# A minibinder for a Pseudomonas Ada metal-binding domain-containing protein

## The starting interface

The starting design was a helical minibinder of 83 residues, set against an Ada metal-binding domain-containing protein from Pseudomonas.

Starting design: NEEEEDDEEEEGLSPEELEEELRIIVMNMAARNPRALRYYRIFRRLSRLRRRYIIRRFRRALRHYSFERAMMVFMRLVLILAQ

Target, possibly a single domain of the protein: MSQQPDPCNAYHTDEQRWAAVLARDAAADGAFVYAVKTTGVYCRPSSSARRPRRENVEFFATAEAAEAAGYRPSRRAAGDRLSLIHISEPTRHSL

The predicted pose of the binder on its target:
Amino acid sequence: MSQQPDPCNAYHTDEQRWAAVLARDAAADGAFVYAVKTTGVYCRPSSSARRPRRENVEFFATAEAAEAAGYRPSRRAAGDRLSLIHISEPTRHSL
Amino acid sequence: NEEEEDDEEEEGLSPEELEEELRIIVMNMAARNPRALRYYRIFRRLSRLRRRYIIRRFRRALRHYSFERAMMVFMRLVLILAQ
Repeated sequence: MSQQPDPCNAYHTDEQRWAAVLARDAAADGAFVYAVKTTGVYCRPSSSARRPRRENVEFFATAEAAEAAGYRPSRRAAGDRLSLIHISEPTRHSL
Repeated sequence: NEEEEDDEEEEGLSPEELEEELRIIVMNMAARNPRALRYYRIFRRLSRLRRRYIIRRFRRALRHYSFERAMMVFMRLVLILAQ
């Protein structure tokens, strides 16, 4: 019986995880999350959030692990909804 | 909805940092597409203006297409501009 590579072999190292984040690779969603030290949030790999610097990124296998480390979820897809990251004033939906 | 073609800000990375990110992406897909390394080597020999153009197009493709289609855009542009 021949062995086939598992789909998750592509995301086992931090270099692979970072490449997936840079590529916004949706296939990586669910395999890990990345956390941004400067904002305190964690995101899925395909997030369209503004790119953090590598030095400010930490990887976790699960959302639960990221939350245990003190990060909060960015489930509103912060990159698509800039209101969460807006520094000077809240943004309202006009629809 | 506005159909304005904005100059989307691609902060806070220099052209050199953007090329390093492309390298990281290419190196990690070598198992899936060995030709990507060859195209990256050709890309590195292109003029600075051509490299910047390709990177801008590749990043836009990553926002609008699957990863696989975005890589096809990259490789196609490298072939076109290397001729």

All structures and outcomes here were computed, and none was checked by experiment.

Binder helix 2 supplied most of the interface. Its E17 formed a salt bridge with target R53, and its E21 lay against target L22. Further along, binder I24 met target W18, A19 and L22, binder I25 covered target L22 and A23, and binder N28 rested on target E15, Q16 and A19. From helices 4 and 5, binder L62 and F67 converged on target A23, while binder R63 lay against the similarly charged target R24.

## Helix 4 and the face of helix 2

In trial 1, R48S, taken on its own, appeared to strongly disfavor predicted binding. Binder R48, in helix 4, had no lasting contact with the target, yet the serine variant could not be placed reliably. The contacts did not explain this result, and the starting design was retained.

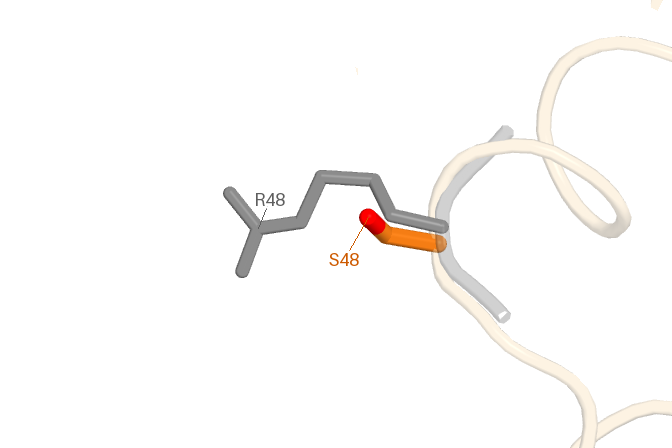
R48S, with the old side chain in gray and the new in orange; target residues, blue in close-ups, were too distant to draw. In every panel, a dashed line is a polar contact in that particular model; only those that persist from model to model count as bonds in the text.

In trial 2, E10Y/I24S/N28L rendered the modelled binder stickier toward the target. In helix 1, binder E10 had lacked a steady partner, whereas Y10 lay against target R51. Binder S24 traded the isoleucine's hydrophobic contacts for a hydrogen bond to target E15, and binder L28 settled against target Y11, A19, A20 and D25. The pose shifted, adding a salt bridge from binder E9 to target R50 and bringing binder I25 onto target A19 and binder F67 onto target D25. Leucine plausibly suited the tyrosine and alanines better than asparagine had, but no single mutation could be credited. All three were carried forward.

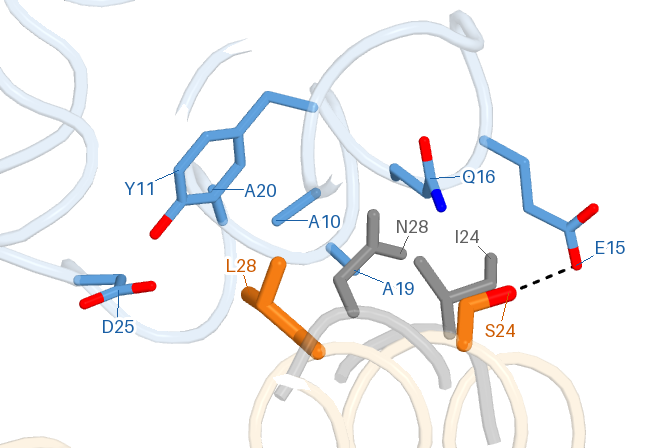
N28L and I24S, with target A10, Y11, E15, Q16, A19, A20 and D25.

In trial 3, the E21N variant was expected to bind the target more tightly than the best design so far. This helix 2 position touched target L22 both before and after. A shorter, neutral amide may have been easier to accommodate beside leucine than a carboxylate, which is costly to shield from water. N21 was kept.

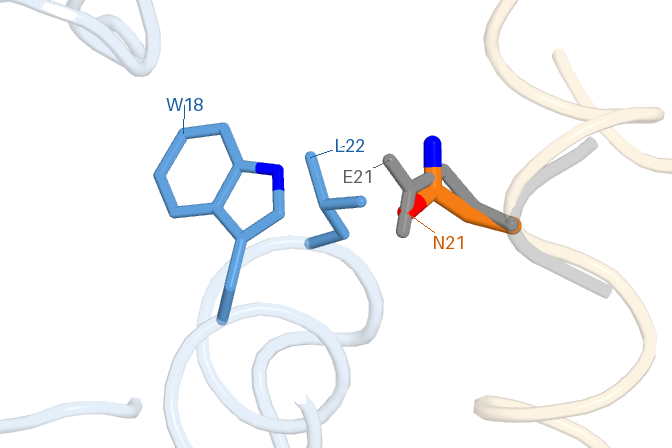
E21N, with target W18 and L22.

## The first loop and the patch around target Y11

In trial 4, L13M/R32P/R63L was predicted to be highly detrimental to binding relative to the best design so far. Binder L13, in the loop before helix 2, had rested on target L22 and R51. Binder R32 had formed a hydrogen bond with target Y11 and a salt bridge with target D25, while binder R63 had only grazed target R24. The variant had no dependable pose and was dropped. Proline cannot make arginine's polar contacts and may also have disturbed helix 2, although its effect was not isolated.

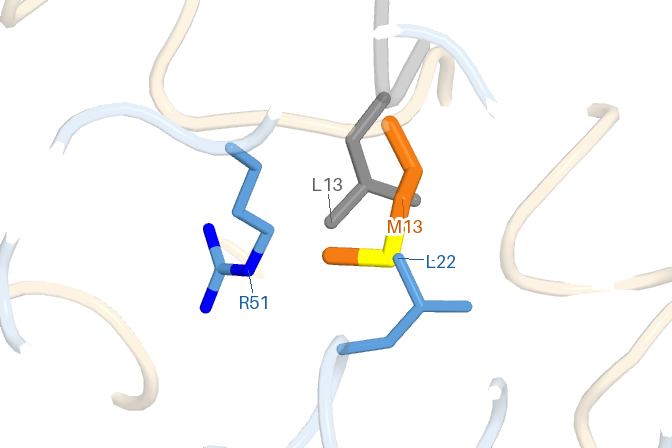
L13M, with target L22 and R51.

With L28M in place in trial 5, the binder fell far short of the best design so far in predicted binding. Binder L28 had fitted against target Y11, A19 and A20, but with methionine no clear binding arrangement emerged. Both residues are hydrophobic, so this patch may have favored leucine's branched, less flexible shape. L28 stayed.

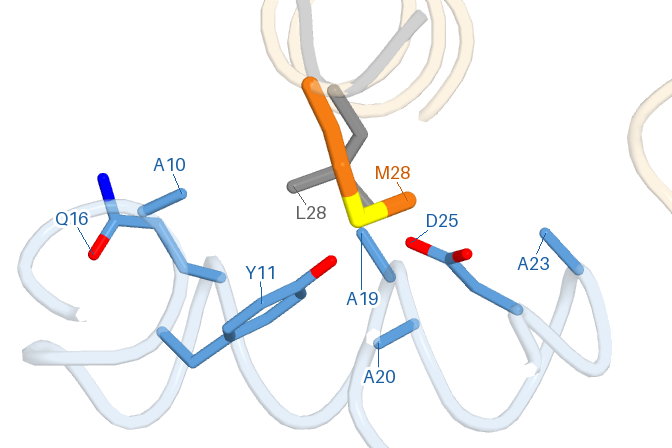
L28M, with nearby target residues including Y11, A19, A20 and D25.

Were trial 6's L13Q adopted, the target was expected to be held much more weakly. Binder L13 had lain across target L22 and R51, and the glutamine variant found no convincing position on the target. A polar amide was probably a poor substitute in that packing. Methionine had also appeared here in a much poorer variant, though alongside other mutations. L13 was retained.

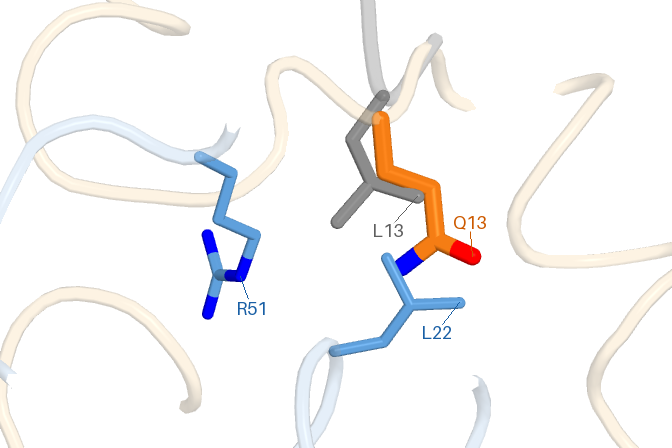
L13Q, with target L22 and R51.

## The flanking helices and the surface around target A23

In trial 7, S24L/Y65F/F67L, taken as a set, appeared to disfavor predicted binding. Binder L24 could not make serine's hydrogen bond and only brushed target E15 and A19. Binder loop position 65 remained without a steady partner, and binder L67 met target A23 and D25 as phenylalanine had. The pose shifted, moving binder I25 from target A19 to A23 and breaking the hydrogen bond between binder R32 and target Y11. The lost hydrogen bonds offered a possible explanation, and the set was discarded.

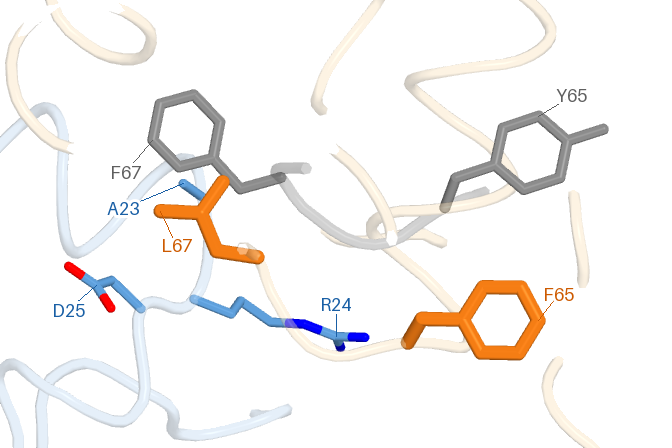
F67L and Y65F, with target A23, R24 and D25.

In trial 8, E8F made the modelled binder far less sticky toward the target. Binder E8, in helix 1, had made no persistent contact, whereas F8 lay against target R50 in a shifted pose. The new contact may have drawn the binder out of a better arrangement, or the loss of negative charge near an arginine-rich target loop may have mattered. E8 stayed.

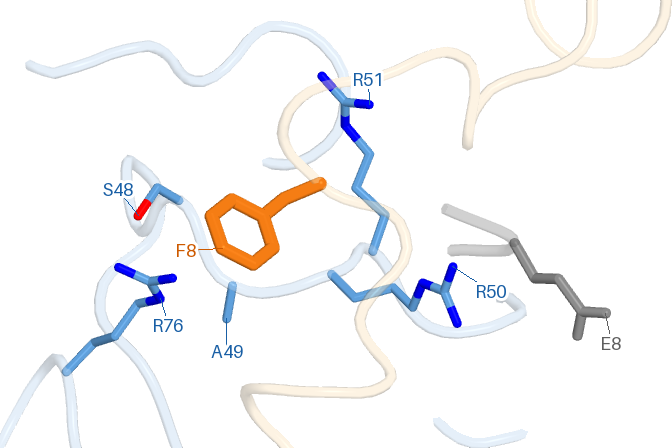
E8F, with target S48, A49, R50, R51 and R76.

In trial 9, the L62Y variant was expected to bind much less tightly than the best design so far. Binder L62, in helix 4, had sat against target A23, and the tyrosine variant's placement was uncertain. A larger ring with a polar tip may have fitted poorly where leucine met the alanine's methyl group. The mutation was dropped.

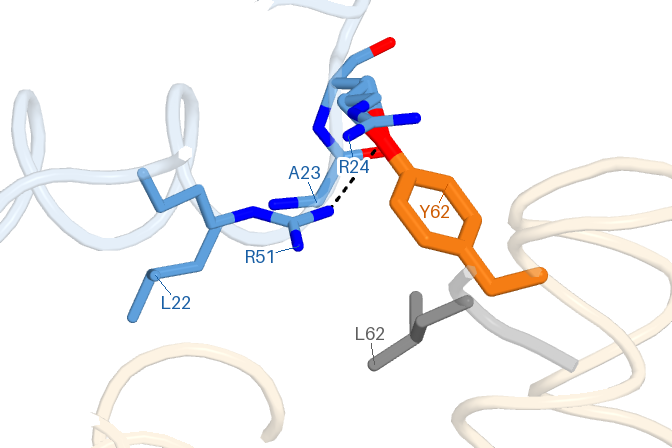
L62Y, with target L22, A23, R24 and R51.

In trial 10, E8W/I25Y/R63Y was computed to be very harmful to binding relative to the best design so far. Binder I25 had covered target A19 and L22 in the middle of the interface, while binder E8 had no regular partner and binder R63 scarcely reached target R24. The variant gave no reliable pose and was set aside. Crowding at binder position 25 was one possible cause, but an aromatic residue at position 8 had already fared badly alone.

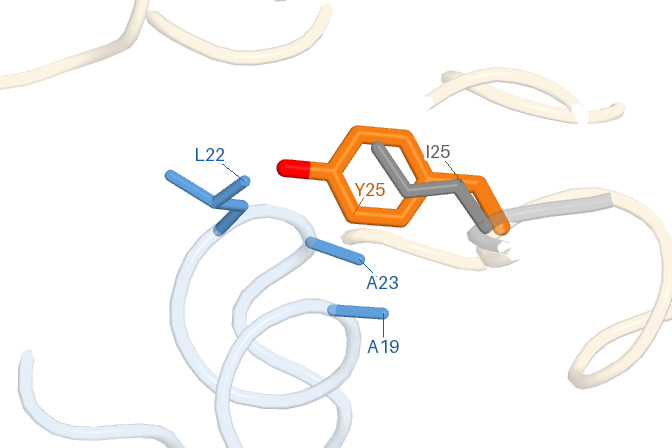
I25Y, with target A19, L22 and A23.

With E9W in place in trial 11, the binder was predicted to underperform the best design so far by a wide margin. By then, binder E9 in helix 1 made only glancing contact with target R51, yet the tryptophan variant could not be positioned with any certainty. So slight a contact did not account for the result, although the acidic character of helix 1 may have mattered. E9 was kept.

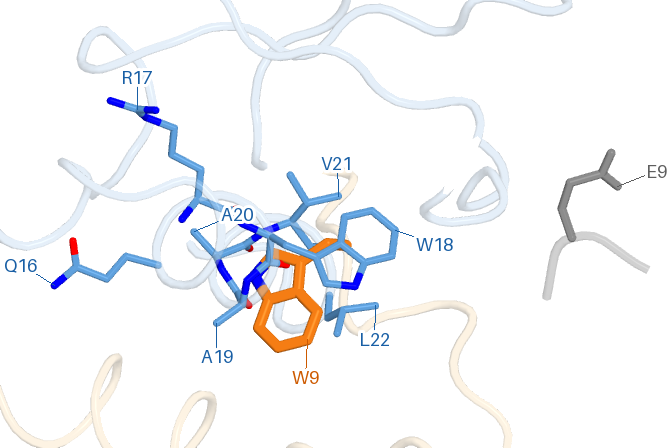
E9W, with the target stretch from Q16 to L22.

## Helix 2 and the approach to helix 5

Were trial 12's L18F adopted, the target was predicted to be held much more tightly. Binder L18, in helix 2, had no sustained target contact, while F18 just reached target L22 and the pose shifted. That light touch hardly explained so large a gain, and the ring may instead have changed how the helix was seated. F18 became part of the best design so far.

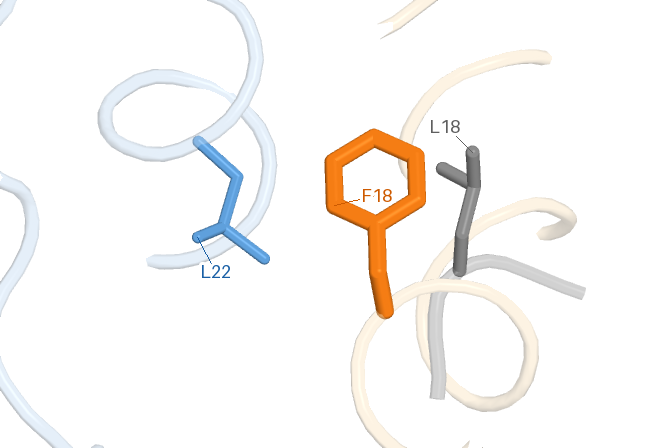
L18F, with target L22.

In trial 13, S24L/Y65P/F67L, taken together, appeared to weigh heavily against predicted binding. Binder L24 still touched target E15 but lacked serine's hydrogen bond. Binder P65, like the tyrosine, had no steady contact, and binder L67 kept target D25 but lost target A23. In the shifted pose, binder L28 gained contact with target D25, and binder E68 no longer sat near that like charge. As in trial 7, the missing hydrogen bond was a plausible cost, and proline may also have strained the loop. None of these mutations was kept.

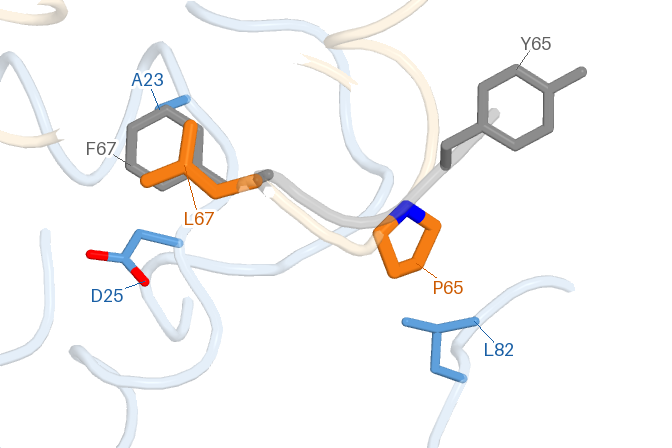
F67L and Y65P, with target A23, D25 and L82.

In trial 14, Y10E/N21E/F67L left the modelled binder much less sticky toward the target. Binder Y10 had by now settled on target R50, whereas E10 only skimmed target R50 and R51. Binder N21 had acquired a hydrogen bond to target W18, which E21 lost while still lying against target W18 and L22. Binder L67 retained target A23 and D25. A new backbone hydrogen bond between binder G12 and target R53, and the separation of binder E68 from target D25, apparently did not compensate. The result agreed with the earlier preference for N21 without isolating it, and the set was rejected.

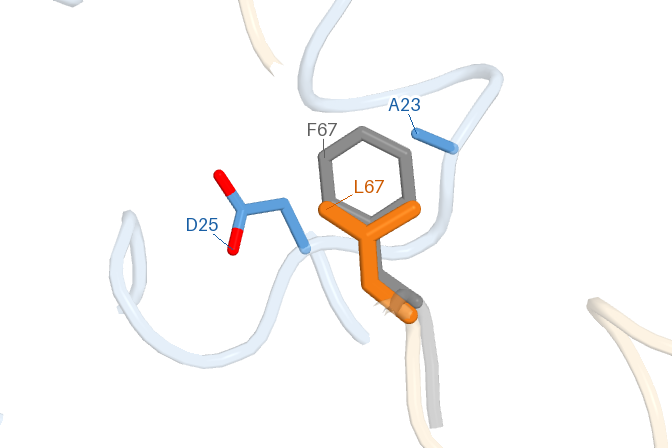
F67L, with target A23 and D25.

In trial 15, the Y65I variant was expected to bind about as well as the best design so far. Neither side chain at this binder loop position engaged the target steadily, which probably explained the tolerance. Y65 remained.

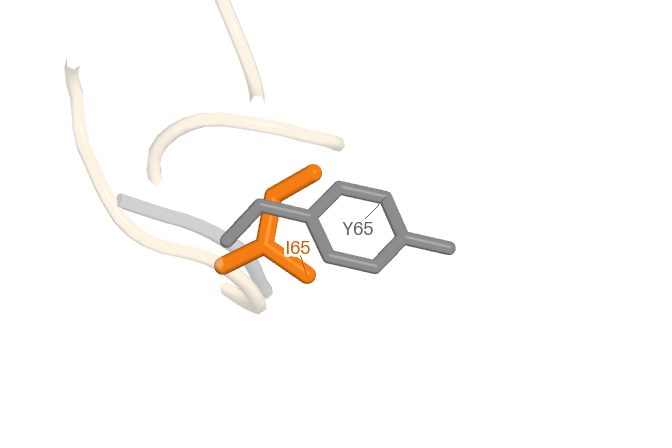
Y65I, with no target residue near enough to draw.

In trial 16, N21K was predicted to be strongly detrimental to binding relative to the best design so far. Binder K21 still touched target L22 but lost the hydrogen bond to target W18, and binder E11 lost its salt bridge with target R24. Backbone hydrogen bonds appeared between binder E9 and target R53 and between binder L62 and target R24. Together with the glutamate results, this suggested that the site preferred a short, neutral amide to a longer side chain of either charge. N21 stayed.

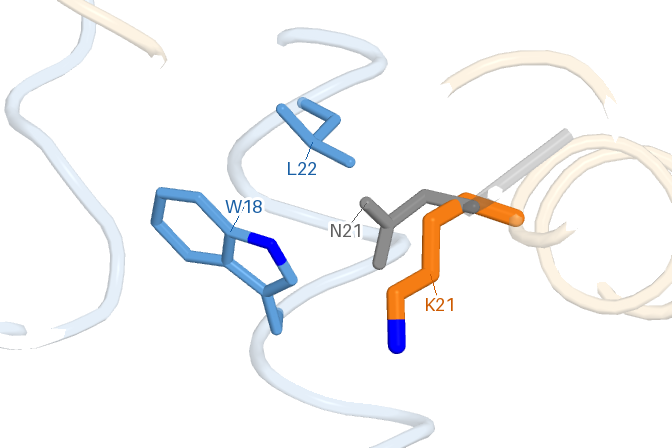
N21K, with target W18 and L22.

## The whole interface

The overall best design came from trial 12 and carried E10Y/L18F/E21N/I24S/N28L. It was predicted to bind far better than the starting design, with a confidently modelled interface.

Final design: NEEEEDDEEYEGLSPEEFEENLRSIVMLMAARNPRALRYYRIFRRLSRLRRRYIIRRFRRALRHYSFERAMMVFMRLVLILAQ

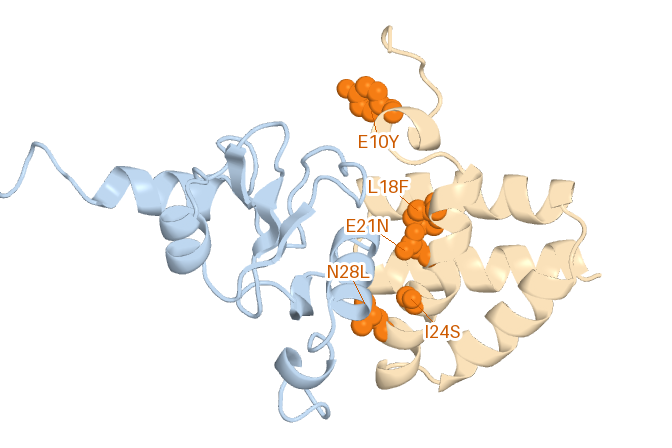
The final complex, with the target in pale blue, the binder in pale orange and side chains changed from the start as orange spheres.

The predictions favored a binder that covered the target's nonpolar A19, A20, L22 and A23 with hydrophobic side chains, supplied by binder L13, I25, L28, L62 and F67. Phenylalanine was also strongly favored at binder position 18, despite its slight contact.

Around that center, the favored design used small, neutral hydrogen-bonding residues, pairing binder N21 with target W18 and binder S24 with target E15. Binder R32 engaged target Y11 and D25, binder E11 and E17 formed salt bridges with target R24 and R53 respectively, and the aromatic binder Y10 lay on target R50. Support for binder Y10, S24, I25, R32 and F67 came only from contacts and combined mutations, and binder E11 and E17 were never varied.

The predictions argued against a long, charged residue at binder position 21, glutamine at 13, methionine at 28, tyrosine at 62 and aromatic replacements for the glutamates at 8 and 9. They also favored caution away from the contact surface, where binder position 65 tolerated isoleucine but position 48 fared far worse with serine.